An arginine on a helix of the target, a DUF6538 domain-containing protein from Vibrio, stands out in the site considered here, which also takes in a lysine-bearing strand and a neighbouring loop. The binder is a nanobody. All structures and binding outcomes described here are predictions of a model, and none has been measured.

Target sequence: MRYLTQRSSSGIWYFRYQIPARFRSFFPNGREIKKSLSTRSLNTARLKASKSQQVIWERMELLEKHSSD

Starting nanobody: DVQLVESGGGLVHPGGSLRLSCAASGRTSSIKIMGWFRQAPGKDREFVAAIDLSDGFMYYADSVQGRFTISRDNDKNSVYLQMNSLKPEDTAVYYCAASRSDRFSFFRRNADYWGRGTQVTVSS

Structure prediction before any mutation:
């Protein structure tokens, strides 16, 4: 399951995202982004993960613009 | 107008664990991101982990992913760094840092506020 991992102790799903090479120049040693999706439902987790990926992509593009200045 | 105080550092054997705390006080309502940097002797200060207080996204350096976990308490004035599976290369002074609205400056090691640091030593 892309961008999803489940904490075995609680069953809560997390968004997990590896920063693409395109954006790594402003995270010289950073590669991972995570967020609790606060749900045990896989279907709900998939919807929230898709939204989280969109938010992170937009955020990375903004950081990229600031780093080129 | 914001003060950051770190605690929880110490001496630990390889494979051990430590939990760092950072308490923020003062005008904390404008803080958007908080996290941790570290500096080993003779090296530049480097990013470790951060949490965006507005949306809960957590960011980790490659060297610590899977071993360190950043978290915050319910009142959002404190953040924690749980450090597991510690290695000698994790030895450093760990600094709490915070920024108000510019995440951009935070990841470039130019945060608005810095703590005094807490020593973590991983040694046999």
């Amino acid at each position: 399951m892309r961008y999803l991992t489940q904490r075995s102790s609680s069953g809560i799903w997390y968004f997990r995202y590896q920063i693409p090479a395109r954006f790594r120049s402003f995270f010289p040693n950073g590669r991972e982004i995570k967020k609790s999706l606060s749900t045990r439902s896989l279907n709900t987790a998939r919807l929230k993960a898709s939204k989280s990926q969109q938010v992170i992509w937009e955020r990375m593009e903004l950081l990229e613009k600031h780093s080129s200045d | 107008d914001v003060q950051l105080v770190e605690s929880g550092g110490g001496l630990v054997h390889p494979g051990g664990s430590l939990r760092l705390s950072c308490a923020a006080s003062g005008r904390t309502s404008s803080i958007k991101i908080m996290g941790w940097f570290r500096q080993a002797p003779g090296k530049d200060r480097e990013f470790v982990a951060a949490i965006d207080l507005s949306d809960g996204f957590m960011y980790y350096a490659d060297s610590v992913q899977g071993r360190f976990t950043i978290s915050r308490d319910n009142d959002k004035n404190s953040v924690y760094l749980q450090m597991n599976s510690l290695k000698p290369e994790d030895t450093a002074v760990y600094y709490c840092a915070a920024s108000r609205s510019d995440r951009f400056s935070f990841f470039r090691r130019n945060a608005d506020y810095w703590g005094r640091g807490t020593q973590v030593t991983v040694s046999s």

Residues are numbered sequentially along each chain, not by an antibody scheme. At the start, binder Asp52 and Asp55 in CDR2 form salt bridges with that arginine, target Arg59, and binder Phe57 lies between the helix and the strands. Every change is made in the binder, and each trial is compared with the parent, the best design so far.

Trial 1 combines Met58Glu, Phe104Ser and Phe107Tyr. Met58 rests against target Tyr14, Lys34 and Lys35, while in CDR3 Phe104 meets target Leu63, His66 and Ser67, and Phe107 meets target Phe27. The variant ranks lower and is set aside. Glu58 keeps only its packing and backbone hydrogen bond with target Lys34, Ser104 has no steady partner, and Tyr107 touches target Phe27 and Pro28. Binder Asp62 gains a salt bridge to target Arg31, but binder Asp52 loses its bridge to target Arg59. Reduced nonpolar packing may contribute to the decline.

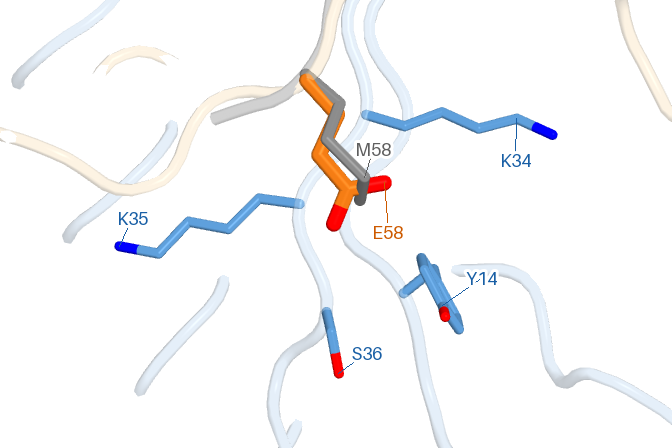
Met58Glu beside target Tyr14, Lys34 and Lys35, with the old side chain in gray, the new one in orange and target residues in blue. Only one of the repeated predictions is pictured each time, with dashes for its possible hydrogen bonds; the discussion ignores those that don't recur across predictions.

Trial 2 joins Met58Glu and Phe107Tyr with Asp55Glu and Asp102Pro. Asp55 pairs with target Arg59 and has a backbone hydrogen bond to target Lys35; Asp102 makes no lasting contact. This design ranks higher and becomes the parent, with all four changes. The pose shifts, and Glu55 keeps the backbone bond, forms a salt bridge with target Lys35 and lies against target Val55. Binder Ser54 now hydrogen bonds to target Arg59 in place of binder Tyr59, which reaches target Ile19. Glu58 retains just its backbone bond, Tyr107 grazes target Phe26 and Phe27, and Pro102 stays unengaged. The longer reach of glutamate at 55 may help, although no change is isolated.

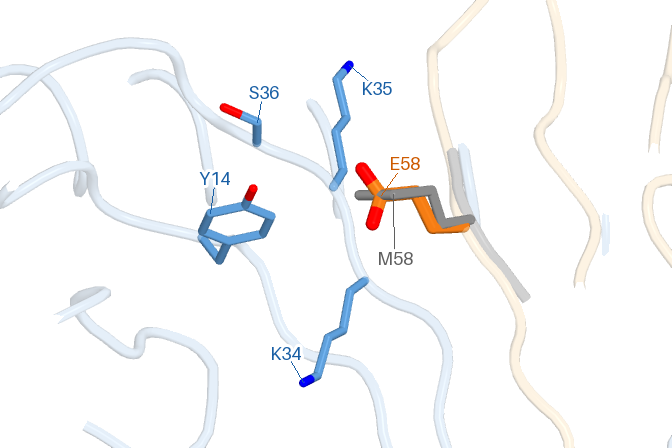
Met58Glu near target Tyr14, Lys34, Lys35 and Ser36.

Trial 3 introduces Gly56Thr, Phe57Ser, Phe104Leu and Tyr107Arg. Phe57 sits among target Phe15, Ile33, Lys35, Ser52, Val55, Ile56 and Arg59, and Gly56 skims target Lys34 and Lys35. Phe104 now leans on target Phe27, which Tyr107 brushes. The result ranks far lower, with no reliable pose. Serine is small and polar, so it probably leaves the largely hydrophobic pocket around position 57 unfilled.

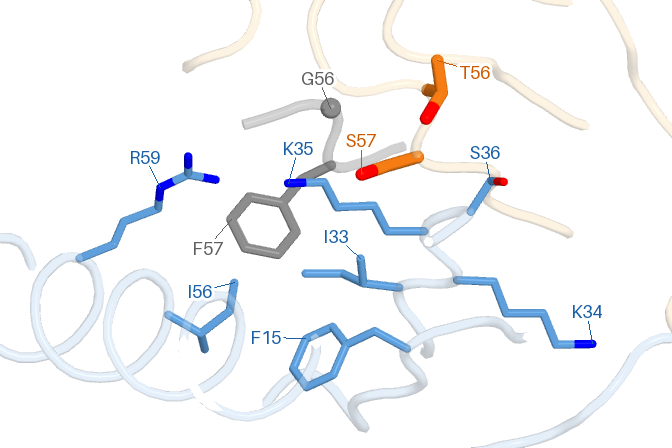
Phe57Ser and Gly56Thr with target Phe15, Ile33, Lys34 and Ile56.

In trial 4 the changes are Glu55Gly, Phe57Leu and Phe106Tyr. Glu55 pairs with target Lys35, Phe57 occupies the pocket, and Phe106 has no regular contact. The variant ranks far worse and cannot be placed with confidence. Glycine cannot form a salt bridge, and leucine, though hydrophobic, lacks the broad face of a ring; either loss could matter.

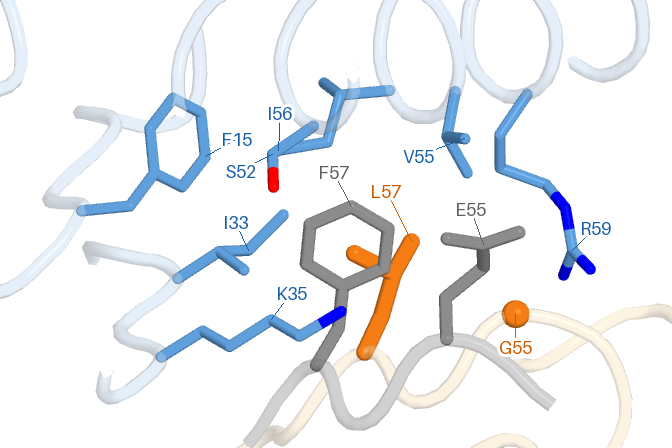
Phe57Leu and Glu55Gly among target Phe15, Lys35, Val55 and Arg59.

Trial 5 makes Ser54Met, Gly56Leu and Tyr107Ser. Ser54 hydrogen bonds to target Arg59, whereas Gly56 and Tyr107 touch the target only lightly. Against the parent, it ranks far lower. Met54 and Ser107 find no steady partners, and Leu56 still only skims the target lysines. Despite some new packing elsewhere, binder Tyr59 loses target Ile19 and its bonds to the backbone of target Phe27 and Asn29, suggesting that added bulk unsettles CDR2.

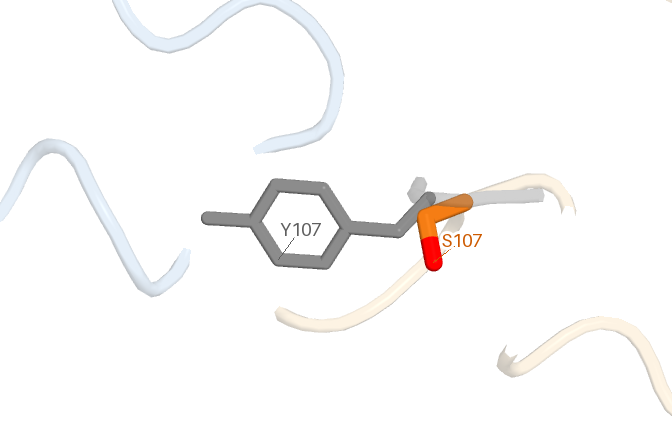
Tyr107Ser, with the parent laid onto the variant's pose and no target residue near enough to draw.

Asp52Arg, Glu55Val and Ser105Asn make up trial 6. Asp52 and Glu55 pair with target Arg59 and Lys35, respectively, and Ser105 has no consistent contact. The design ranks far worse, and its position on the target is uncertain. Charge offers a likely explanation, since two acids facing a basic surface are removed and one becomes positive.

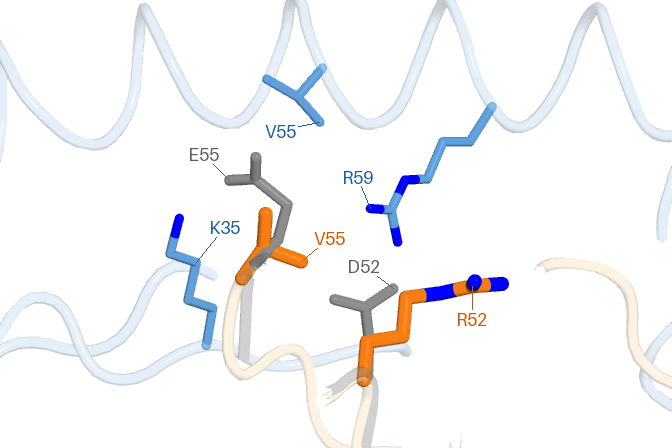
Glu55Val and Asp52Arg, laid onto the parent's pose, with target Lys35, Val55 and Arg59.

Trial 7 combines Phe57Leu, in the pocket, with Pro102Ser and Asn110His, at positions without steady target contacts. It ranks far lower and yields no dependable pose. Only the change at 57 alters a direct contact, which points to a poor fit for leucine, though an effect on the shape of CDR3 remains possible.

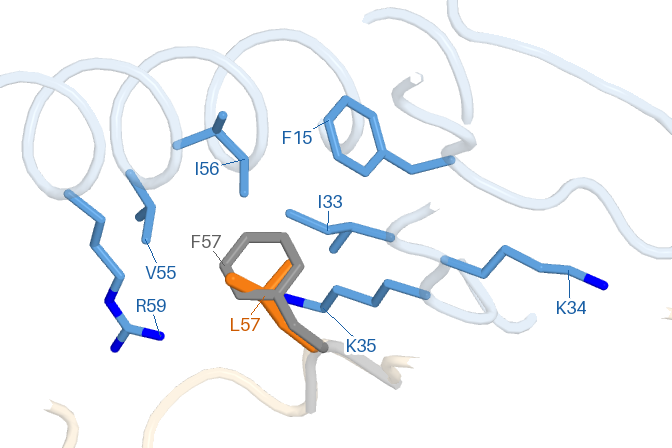
Phe57Leu surrounded by target Phe15, Ile33, Val55 and Ile56.

Trial 8 alters CDR2 through Ser54Thr, Glu55Asp, Gly56Arg and Tyr59Asn. Ser54 bonds to target Arg59, and Glu55 and Gly56 lie by target Lys35. Tyr59 rests on target Ile19, Phe27 and Gly30 and hydrogen bonds to the backbone of target Phe27, Asn29 and Gly30. This set ranks far worse, with no trustworthy placement. Asparagine is probably too short to engage the loop as tyrosine does, and the new arginine may be repelled by the target lysines.

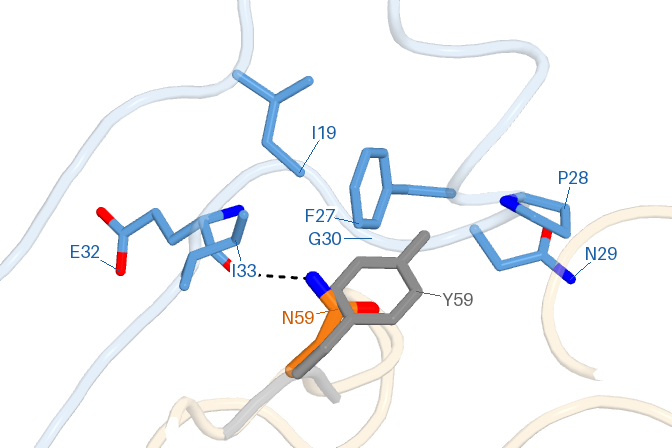
Tyr59Asn beside target Ile19, Phe27, Asn29 and Gly30.

Trial 9 brings Glu55Asn, Phe57Met, Glu58Pro and Pro102Gly. Glu55 pairs with target Lys35, Phe57 fills the pocket, Glu58 bonds backbone to backbone with target Lys34, and Pro102 has no partner. The variant ranks far lower, and its pose is unresolved. Proline lacks an amide hydrogen and suits strand pairing poorly, which may compound the loss of a charge and a ring.

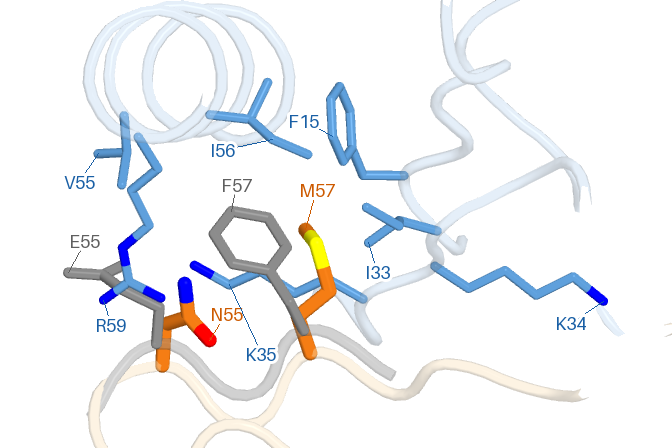
Phe57Met and Glu55Asn, laid onto the parent's pose, with target Phe15, Ile33, Lys35 and Arg59.

Trial 10 comprises Asp52Gly, Tyr59Gln, Ser105Ile and Tyr107Phe. Asp52 holds target Arg59 and Tyr59 the target loop, while Ser105 and Tyr107 make little or no contact. Here the design ranks far worse, without a credible pose. The likely cost is the removal of both an acid beside the helix and a phenol ring beside the loop.

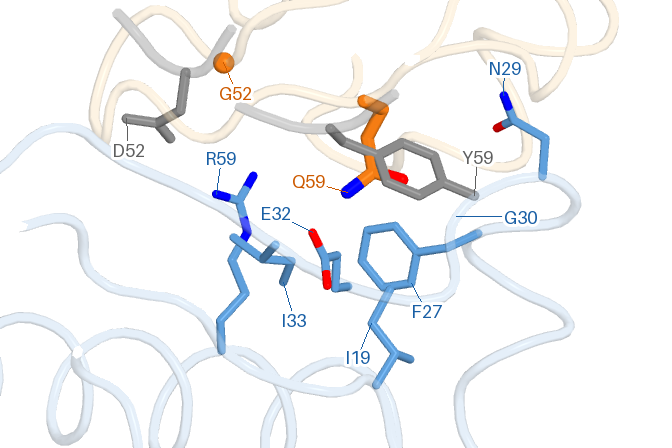
Tyr59Gln and Asp52Gly with target Ile19, Phe27, Gly30 and Arg59.

In trial 11, Asp52Ser, Phe57Val and Tyr107Phe replace a partner of target Arg59, the ring in the pocket and a glancing contact with target Phe26 and Phe27. The variant ranks far lower and has no well-defined placement. Serine carries no charge, and short, branched valine probably cannot reach as deep as phenylalanine.

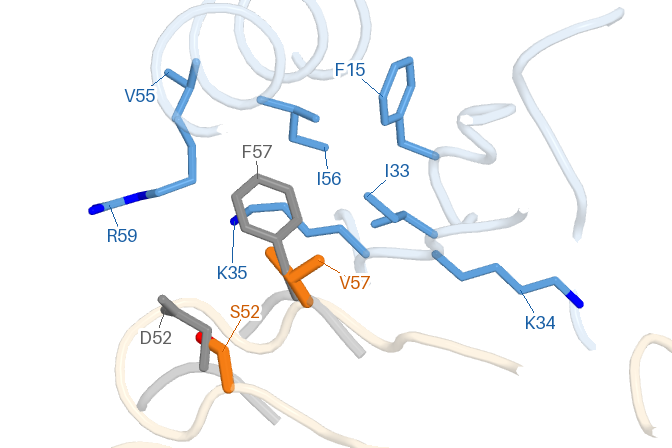
Phe57Val and Asp52Ser near target Phe15, Ile33, Ile56 and Arg59.

Trial 12 applies Glu55Asp, Pro102Ser, Phe104Met and Arg109Gly. Glu55 bridges to target Lys35 and Phe104 touches target Phe27; the other two lack steady contacts. The combination ranks far worse. Asp55 turns its salt bridge to target Arg59, as in the starting design, and Met104 lies against target Phe26, Phe27 and Leu63. Contacts gained in trial 2 disappear, including those of binder Ser54 with target Arg59 and binder Tyr59 with target Ile19. This reversal suggests that Glu55, Pro102 or both support the shifted pose.

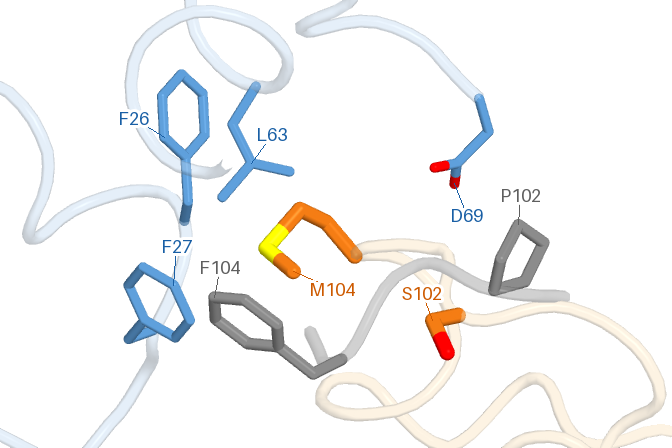
Phe104Met and Pro102Ser near target Phe26, Phe27 and Leu63, with the parent laid onto the variant's pose.

Trial 13 carries Asp52Ala, Gly56Lys, Phe57Ile and Arg103Thr. Asp52 pairs with target Arg59, Gly56 skims the target lysines, Phe57 sits in the pocket, and Arg103 has no stable contact in this parent. It ranks far lower, leaving the pose in doubt. A lost acid, an added positive charge and a smaller pocket residue could each be responsible.

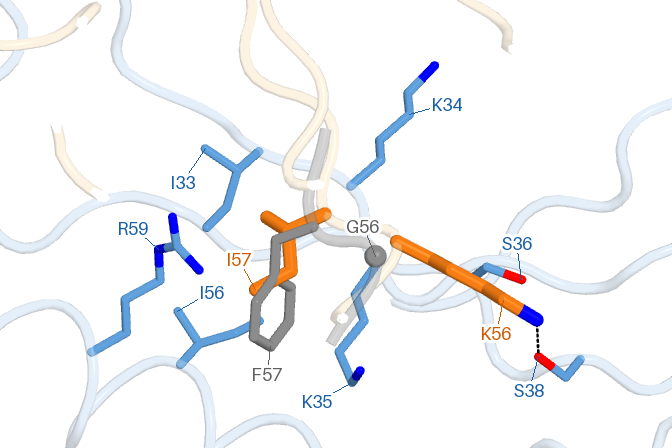
Phe57Ile and Gly56Lys with target Ile33, Lys34, Lys35 and Ile56.

Trial 14 alters CDR3 through Phe104Asn, Ser105Asp and Arg109Gly. Of the old residues only Phe104 has a steady contact, with target Phe27. The design ranks better, and all three changes pass into the new parent. Asn104 just brushes target Phe26, Asp105 and Gly109 remain unengaged, and binder Glu58 gains packing against target Lys34. These contacts do not readily explain the gain. One possibility is that a more negative binder suits this basic site.

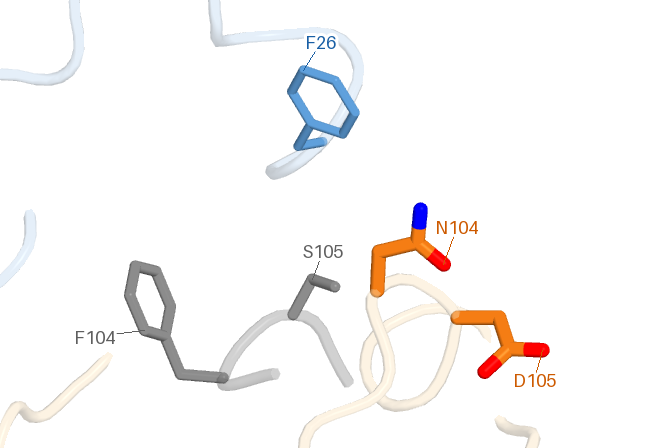
Phe104Asn and Ser105Asp near target Phe26, with the previous design laid onto the variant's pose.

Trial 15 tests Glu58Gln, Tyr59Thr, Tyr107Phe and Arg108Trp. Glu58 lies along target Lys34, Tyr59 engages the loop, and Tyr107 now rests on target Phe27. Arg108 contacts target Pro28 and bonds to the backbone of target Ser25. The variant ranks far worse, and no convincing pose emerges. Threonine probably cannot span the distance to the loop, and tryptophan may not reproduce the bond made by the flexible arginine.

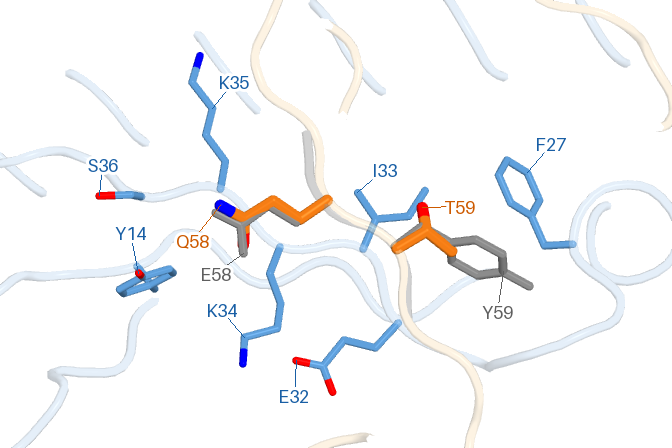
Tyr59Thr and Glu58Gln, laid onto the parent's pose, with target Tyr14, Phe27, Ile33 and Lys34.

Asp52Leu, Glu58Asp and Tyr59Asp follow in trial 16, at positions that contact target Arg59, target Lys34 and the target loop, respectively. This design ranks far lower and cannot be positioned reliably. Leucine offers the arginine no counter-charge, and aspartate at 59 has neither a ring nor a hydroxyl donor, so both changes plausibly contribute.

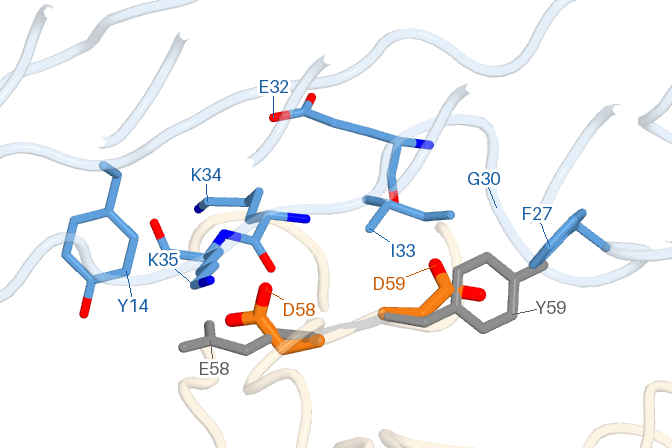
Tyr59Asp and Glu58Asp, laid onto the parent's pose, with target Phe27, Gly30, Glu32 and Lys34.

Trial 17 combines Glu55Asp, Phe57Met, Asp105Ser and Gly109Arg. Glu55 meets target Lys35, Val55 and Arg59, Phe57 fills the pocket, and the CDR3 pair has no steady contact. The result ranks far worse, with an uncertain pose. Flexible methionine may substitute poorly for a rigid ring, but the shorter acid and the more positive CDR3 could also count.

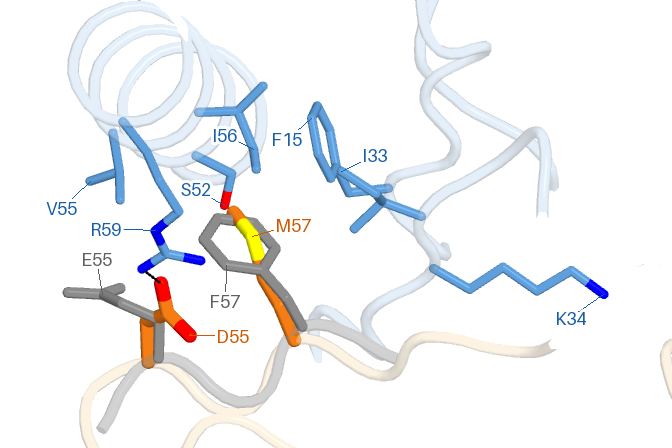
Phe57Met and Glu55Asp among target Phe15, Ile33, Val55 and Arg59.

In trial 18, Ser54Gly, Phe57Tyr and Tyr59His replace residues that contact target Arg59, the pocket and the loop, respectively. The variant ranks far lower. Tyr57 stays in the pocket and bonds to the backbone of target Ser52, but neither it nor Gly54 retains contact with target Arg59. His59 touches target Phe27 and Gly30 and exchanges the loop hydrogen bonds for one to the backbone of target Glu32. Keeping aromatic rings therefore seems insufficient when the surrounding contacts are lost.

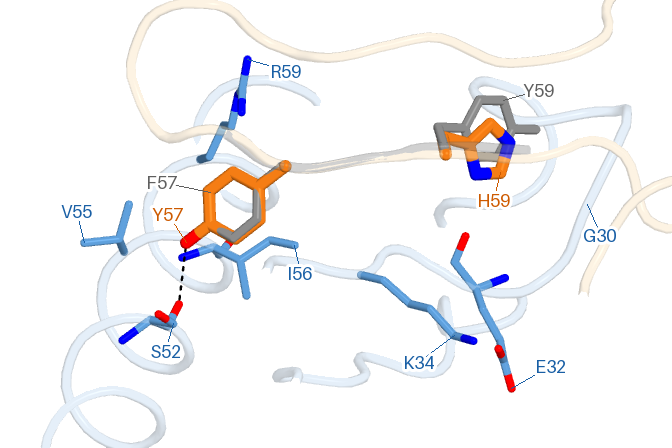
Phe57Tyr and Tyr59His with target Gly30, Glu32, Ser52 and Arg59.

Trial 19 introduces Lys32Ser in CDR1, together with Glu55Asp, Pro102Ser and Asn104Arg. Glu55 bridges to target Lys35, Asn104 grazes target Phe26, and the other two have no lasting partners. It ranks far worse, with no secure placement. The same changes at 55 and 102 occur in trial 12, which again implicates that pair, although the arginine at 104 may play a part.

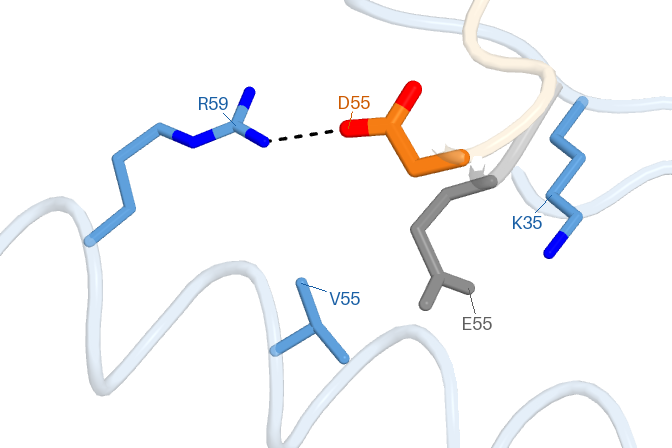
Glu55Asp beside target Lys35, Val55 and Arg59.

The best design overall is that of trial 14, which carries Asp55Glu, Met58Glu, Asp102Pro, Phe104Asn, Ser105Asp, Phe107Tyr and Arg109Gly. It ranks far higher than the starting nanobody, and its interface is predicted with moderate confidence.

Final sequence: DVQLVESGGGLVHPGGSLRLSCAASGRTSSIKIMGWFRQAPGKDREFVAAIDLSEGFEYYADSVQGRFTISRDNDKNSVYLQMNSLKPEDTAVYYCAASRSPRNDFYRGNADYWGRGTQVTVSS

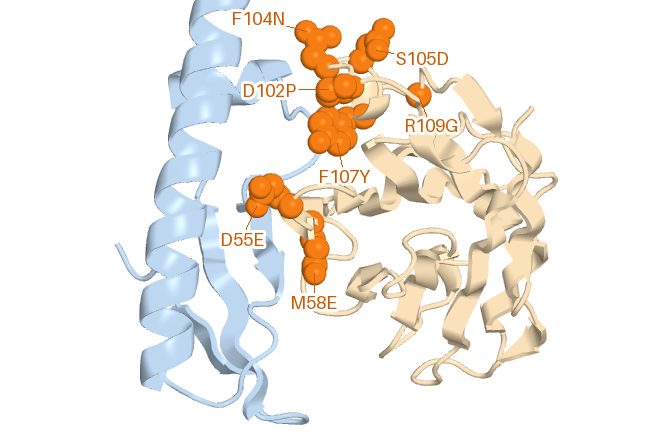
The whole final complex, with the target in pale blue, the binder in pale orange and side chains that differ from the start as orange spheres.

The predictions favor an interface carried by CDR2. They favor phenylalanine at binder position 57, in the pocket lined by target Phe15, Ile33, Val55 and Ile56, and tyrosine at 59, where it can both pack against the target loop and hydrogen bond to its backbone. Around these rings, binder Asp52 and Ser54 supply an acid and a small hydroxyl group for target Arg59, the longer acid Glu55 reaches target Lys35, and the backbone of position 58 pairs with target Lys34. Framework Phe47, Asp62 and Thr69 add peripheral contacts, as do Tyr107 and Arg108 in CDR3, while position 104 need not be hydrophobic.

The predictions disfavor replacing binder Phe57 or Tyr59, removing the acid at 52, shortening or neutralizing Glu55, and putting bulk or positive charge in place of Gly56. Every variant with such a change ranks far lower, but each also carries other changes, so these preferences are inferred from recurring patterns and not from isolated tests.